The target is a bacterial nucleotidyltransferase, or one domain of it: MLDRKRLAEITAQGPRPVFATISGAHLYGFASADSDVDLRGAFLLPAEEMLSIDPPKETIAIEENTDIELDWVAHDLRKFARMMVSHNGYVMEQLFSPLVVVTTPLHEQLIEVGKGCLTRPMVRHYLGFARGRRKRLEEPDATVKHLLYAYRVYLSGIHLMQTGALESNLAALNEAYPLPEVAELIARKRDGAEHMQLRDGDLEVHRKHLDRMEAQLHTAHAESSLPEEPKTAAQLNDLVVGARFES

The starting binder is a 126-residue nanobody: QVQLVESGGGLVQPGGSLRLSCAASGSISDFFVSGWYRQAPGKQRELVAHILTDGITKYADSVKGRFTISRDNAKNTVYLQMNSLKPEDTAVYYCNEDEGYREGSEIVPNEDYESWGQGTQVTVSS

The site spans target helices and strands. The binder's CDR3 lies along a helix bearing Arg124, Gly128, Phe129, Arg131, Arg133 and Lys135, and reaches acidic strand residues at Asp38, Glu63 and Asp71. CDR1 meets the target's Arg82, while CDR2 rests against Lys57, Thr59 and Ala61. Numbering is sequential along each chain and follows no antibody scheme. All structures and binding changes here are computed, and none is measured.

The first round makes the replacement V108N in CDR3, and the predicted outcome for binding is a decline. The binder's Val108 packs against the target's Phe129 and Arg133, whereas the Asn variant cannot be placed reliably. A polar amide is plausibly a poor partner for the phenyl ring. The starting design remains the current lead.

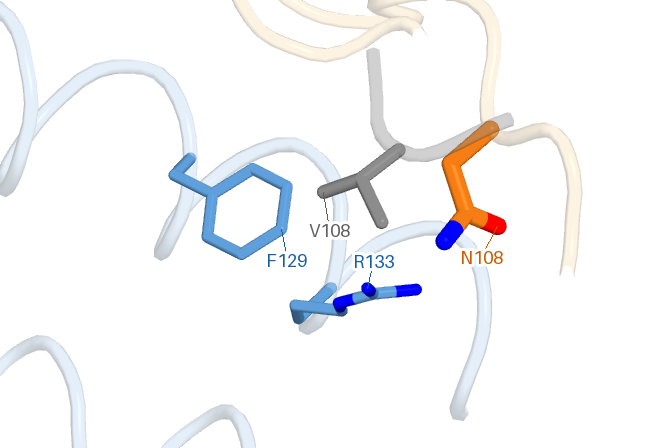
V108N beside target Phe129 and Arg133, with the old side chain gray, the new one orange and target residues blue. Here and below, any dashes link polar atoms that lie close in one sampled model; the text follows the consensus of the predictions, so the two can differ.

Binding is next evaluated for E111H, also in CDR3, which is predicted to hurt it. The binder's Glu111 makes a backbone-to-backbone hydrogen bond with target Gly128, lies against Arg131 and Gly132, and forms a salt bridge with Lys135. With His, the modelled complex is uncertain. A rigid ring may fit this stretch of helix less well than an open chain. The replacement is dropped.

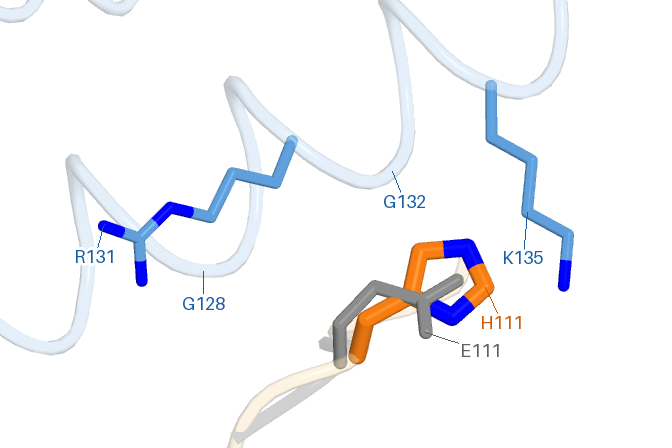
E111H with target Gly128, Arg131, Gly132 and Lys135.

Against the current lead, the CDR2 pair T53D/D54E computes as positive for binding. The binder's Thr53 only grazes target Lys79, but Asp53 forms a salt bridge with it. Glu54 keeps the backbone hydrogen bond to target Lys57 and the packing on Thr59, though it comes near the like-charged Glu58. The new charge pair is a likely source of the gain, but neither replacement is tested alone. Both carry forward.

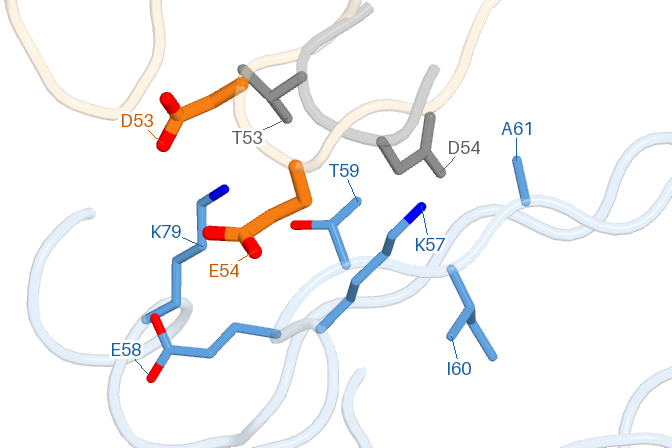
T53D/D54E with target residues Lys57 through Ala61 and Lys79.

With Y101L in CDR3, the target is predicted to be engaged worse than by the current lead. The binder's Tyr101 packs against the target's Tyr90 and Phe129, and the Leu variant yields no dependable pose. Leu is hydrophobic but lacks a broad, flat face, which suggests that these target rings prefer an aromatic partner. Tyr stays.

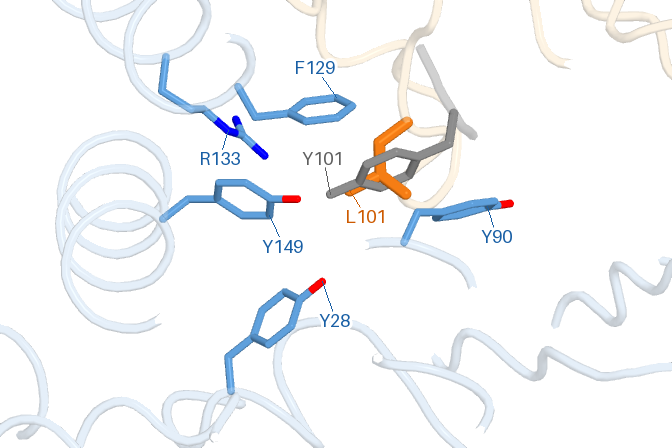
Y101L among target Tyr28, Tyr90, Phe129, Arg133 and Tyr149.

The next round introduces D53S/S105Y, and modelled binding declines. Ser53 gives up the salt bridge and only brushes target Lys79. In CDR3, where Ser105 had little contact, Tyr105 packs on target Glu63 and Glu69 and hydrogen-bonds to Asn65. The binder's Arg102 also gains a backbone hydrogen bond to target Tyr90. These additions may fail to repay the lost charge pair, or Tyr105 may carry a cost of its own. Neither replacement is kept.

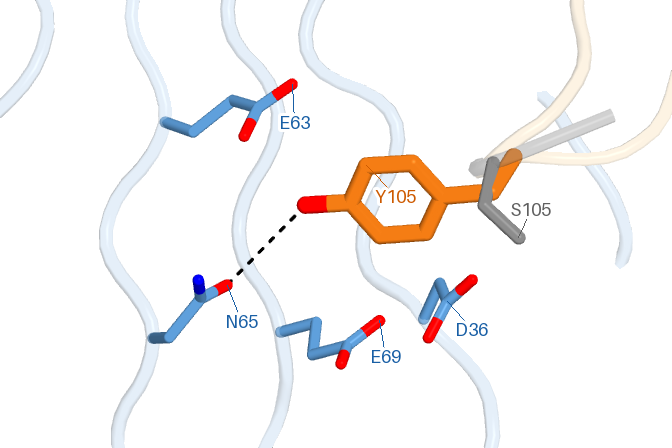
S105Y near target Asp36, Glu63, Asn65 and Glu69.

Evaluated alone, F31W in CDR1 helps predicted binding. The binder's Phe31 rests on target Lys79, Arg82 and Met83; Trp31 keeps Arg82 and Met83 and trades Lys79 for Ser86. Elsewhere, binder Glu111 picks up packing on target Gly132, while binder Ile56 loses it on Thr59 and Ile60. The indole may sit better on this helix, although the shifts elsewhere mean the benefit need not be purely local. Trp31 joins the current lead.

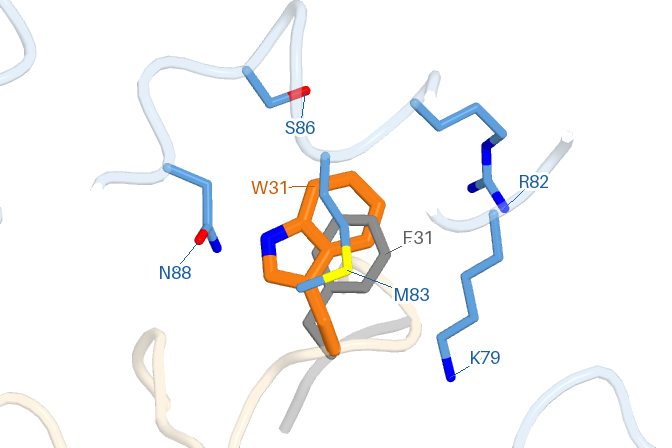
F31W against target Lys79, Arg82, Met83, Ser86 and Asn88.

Computed against that lead, Y101W/E111Q is essentially flat for binding. Trp101 packs on target Tyr90 and Phe129 just as Tyr does. Gln111 keeps the backbone bond to target Gly128 and leans on Arg131, but loses the Gly132 contact and the Lys135 salt bridge. Binder Asn110 adds a hydrogen bond to the backbone of target His125. Unless opposing effects cancel, position 101 accepts a larger ring and position 111 can do without its charge. The current lead is unchanged.

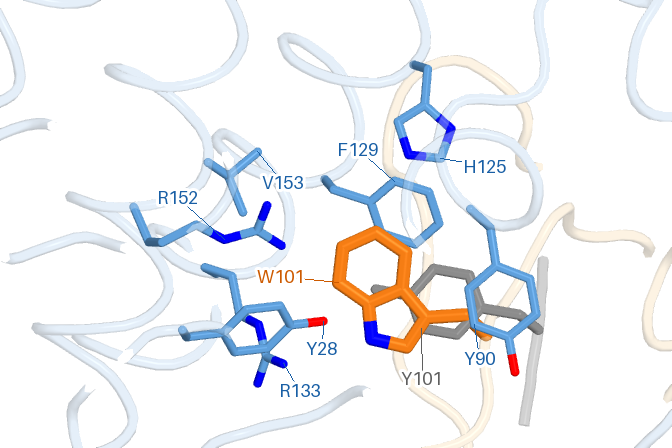
Y101W with target Tyr28, Tyr90, His125, Phe129 and Arg133.

With Y101F/P109V in CDR3, the binder is expected to engage the target better than the current lead does. Phe101 retains the packing on target Tyr90 and Phe129, so the hydroxyl appears dispensable. Val109, like Pro before it, hardly meets Phe129. The contacts do not explain the gain, though removing a proline could let the loop settle differently. Both replacements are adopted.

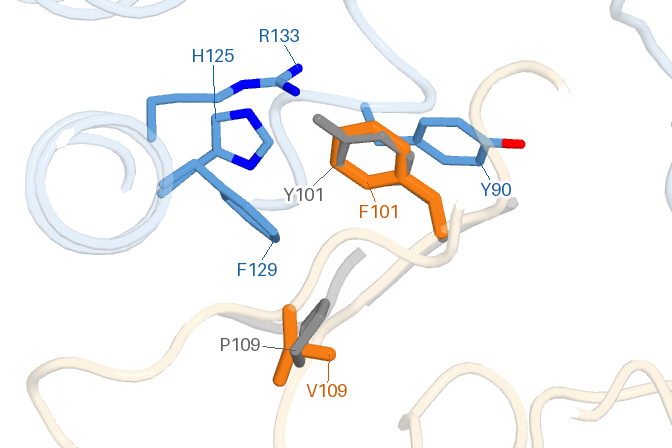
Y101F/P109V near target Tyr90, His125, Phe129 and Arg133.

The binder then receives D53N/E103A/G104R/D112T, and the predicted result is a decline. Asn53 loses Asp's hold on target Thr59 and Lys79. Ala103 gives up the salt bridge to target Arg133 and the packing on Tyr149, and Thr112 exchanges the Arg131 salt bridge for packing on Arg124. Arg104 reaches much further than Gly, pairing with target Glu69 and hydrogen-bonding to Asn65 and Asp71. However, binder Arg102 loses its backbone bond to target Arg40, and binder Asp98 its salt bridge to Arg124. Stripping acids from a binder facing so many basic residues probably outweighs the additions. The set is discarded.

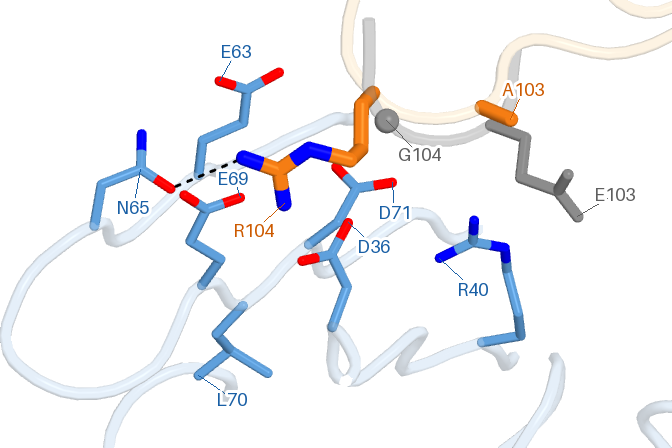
E103A/G104R with target Arg40, Asn65, Glu69 and Asp71, the old binder laid onto the new pose.

Binding is evaluated for F101L/R102Y/N110L/Y113I, all in CDR3, and the model finds it weaker. Leu101 still touches target Tyr90 and Phe129 here. Tyr102 keeps the backbone bond to target Arg40, adds one to Tyr90 and packs on Val73, but cannot replace Arg's salt bridges to Glu63 and Asp71. Leu110 preserves packing while losing Asn's hydrogen bond to the backbone of target Arg124, and Ile113 falls away from that same arginine. Trading polar and aromatic groups for greasier ones seems unhelpful, though no single replacement can be blamed. The current lead stands.

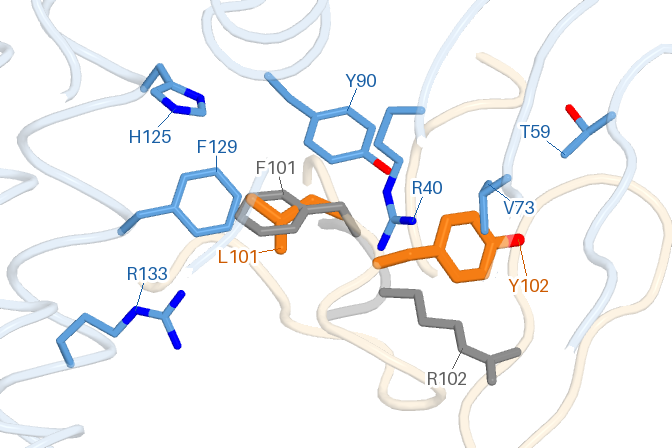
F101L/R102Y with target Arg40, Val73, Tyr90 and Phe129.

Compared with the current lead, D53N/G100R/N110D/D112Q computes as strongly negative for binding. The complex is too uncertain for new contacts to be read. The replacements remove the acids that pair with target Lys79 and Arg131, put a charge where binder Asn110 lies against Gly128 and Phe129, and insert a bulky Arg where Gly100 skims Phe129. Any of these could unsettle the interface, and none is retained.

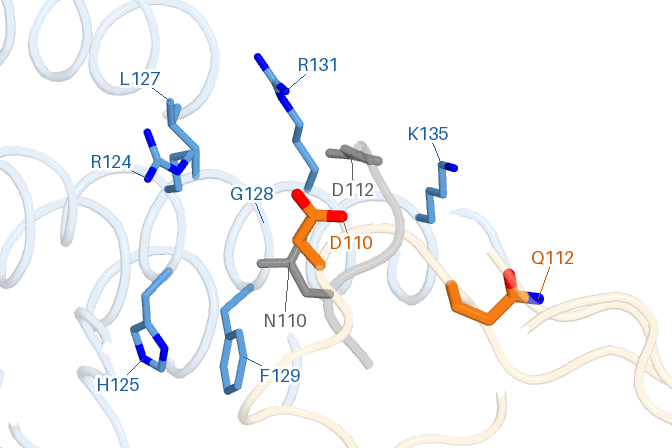
N110D/D112Q along the target helix at Arg124, Gly128, Phe129 and Arg131.

With W31L/E99F in place, predicted engagement is about as good as for the current lead. Leu31 keeps target Met83 and exchanges Arg82 and Ser86 for Tyr90. In CDR3, Phe99 packs on target Phe129, which Glu99 only grazes. Binder Glu103 gains a hydrogen bond to target Tyr28, but binder Asp30 loses its backbone bond to Lys79 and Asp98 its salt bridge to Arg124. Gains and losses appear to balance, and the pair is not taken up.

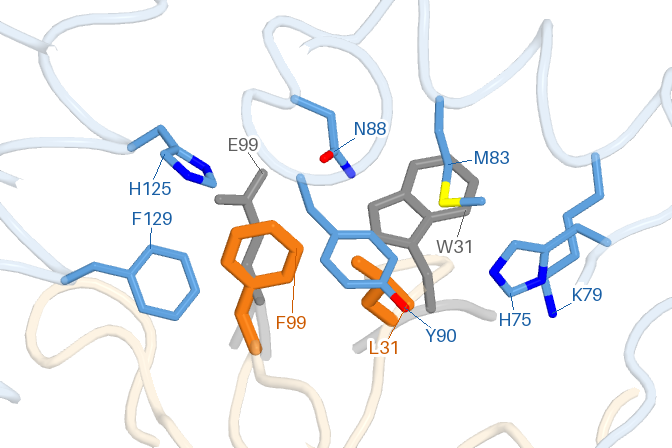
W31L/E99F near target Met83, Asn88, Tyr90 and Phe129.

Another round brings W31N/D98S/V108A/E111L, and predicted binding improves. Asn31 leaves target Arg82 and Ser86, packs on Met83 and Tyr90, and hydrogen-bonds to Asn88, while binder Asp30 settles against Arg82 and Met83. Ala108 still reaches target Phe129. Leu111 makes the backbone bond to target Gly128 and lies along Arg131, Gly132 and Lys135, whose long basic side chains offer hydrocarbon surface. Salt bridges are lost from binder position 98 to target Arg124, from 111 to Lys135, and from Arg102 to Asp71. A closer fit may compensate, but the credit belongs to the group, which becomes the current lead.

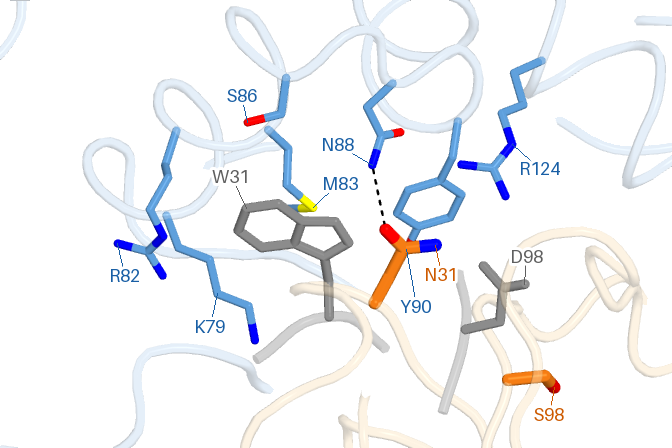
W31N/D98S with target Arg82, Met83, Asn88, Tyr90 and Arg124.

Evaluated on that lead, N31F/D53T/E54D/V109P hurts predicted binding severely. All are returns to starting residues. Phe31 packs broadly, reaching target Phe129, but loses the hydrogen bond to Asn88. Thr53 lets go of target Thr59 and Lys79; Asp54 takes over both, leaving behind Glu54's packing on Ala61 and Val73. Pro109 has as little contact as Val. Packing also disappears between binder Asp30, Glu99 and Glu103 and target Arg82, Phe129 and Tyr28, respectively. The contacts only partly account for so large a fall, but a salt bridge to Lys79 is apparently not enough by itself. The reversions are rejected.

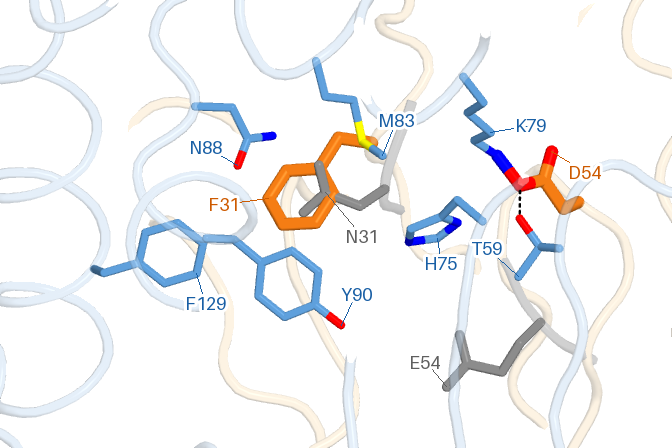
N31F/E54D with target Thr59, Lys79, Met83, Asn88 and Tyr90.

The best design overall carries F31N/T53D/D54E/D98S/Y101F/V108A/P109V/E111L. It has a confidently modelled interface and is predicted to bind far better than the start: QVQLVESGGGLVQPGGSLRLSCAASGSISDNFVSGWYRQAPGKQRELVAHILDEGITKYADSVKGRFTISRDNAKNTVYLQMNSLKPEDTAVYYCNESEGFREGSEIAVNLDYESWGQGTQVTVSS

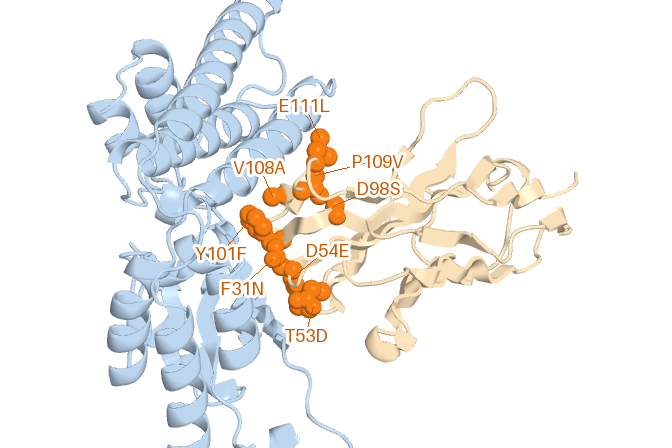
The whole final complex, with the target pale blue, the binder pale orange and side chains that differ from the start as orange spheres.

The predictions favor a binder that covers the target's Tyr90 and Phe129 and meets the surrounding basic residues with acids. Binder position 101 wants an aromatic ring, with Phe in the best design. Position 108 suits a small nonpolar residue, and 111 accepts an open chain such as Leu, Gln or Glu, backed by a main-chain bond to target Gly128. Position 31 tolerates varied side chains against target Met83: Trp outperforms Phe, and Asn adds a hydrogen bond to Asn88.

Among the charges, the predictions favor Asp53 facing target Lys79, with Glu54 beside it; every variant that removes Asp53 fares worse, though always alongside other replacements. The best design also pairs binder Asp30, Glu103, Glu106 and Asp112 with target Arg82, Arg133, Arg136 and Arg131, respectively, and binder Arg102 with target Glu63. The salt bridges from binder positions 98 and 111 appear expendable. The modelled results argue against Leu at 101, Asn at 108, His at 111, and adding new contacts at the expense of several established charge pairs.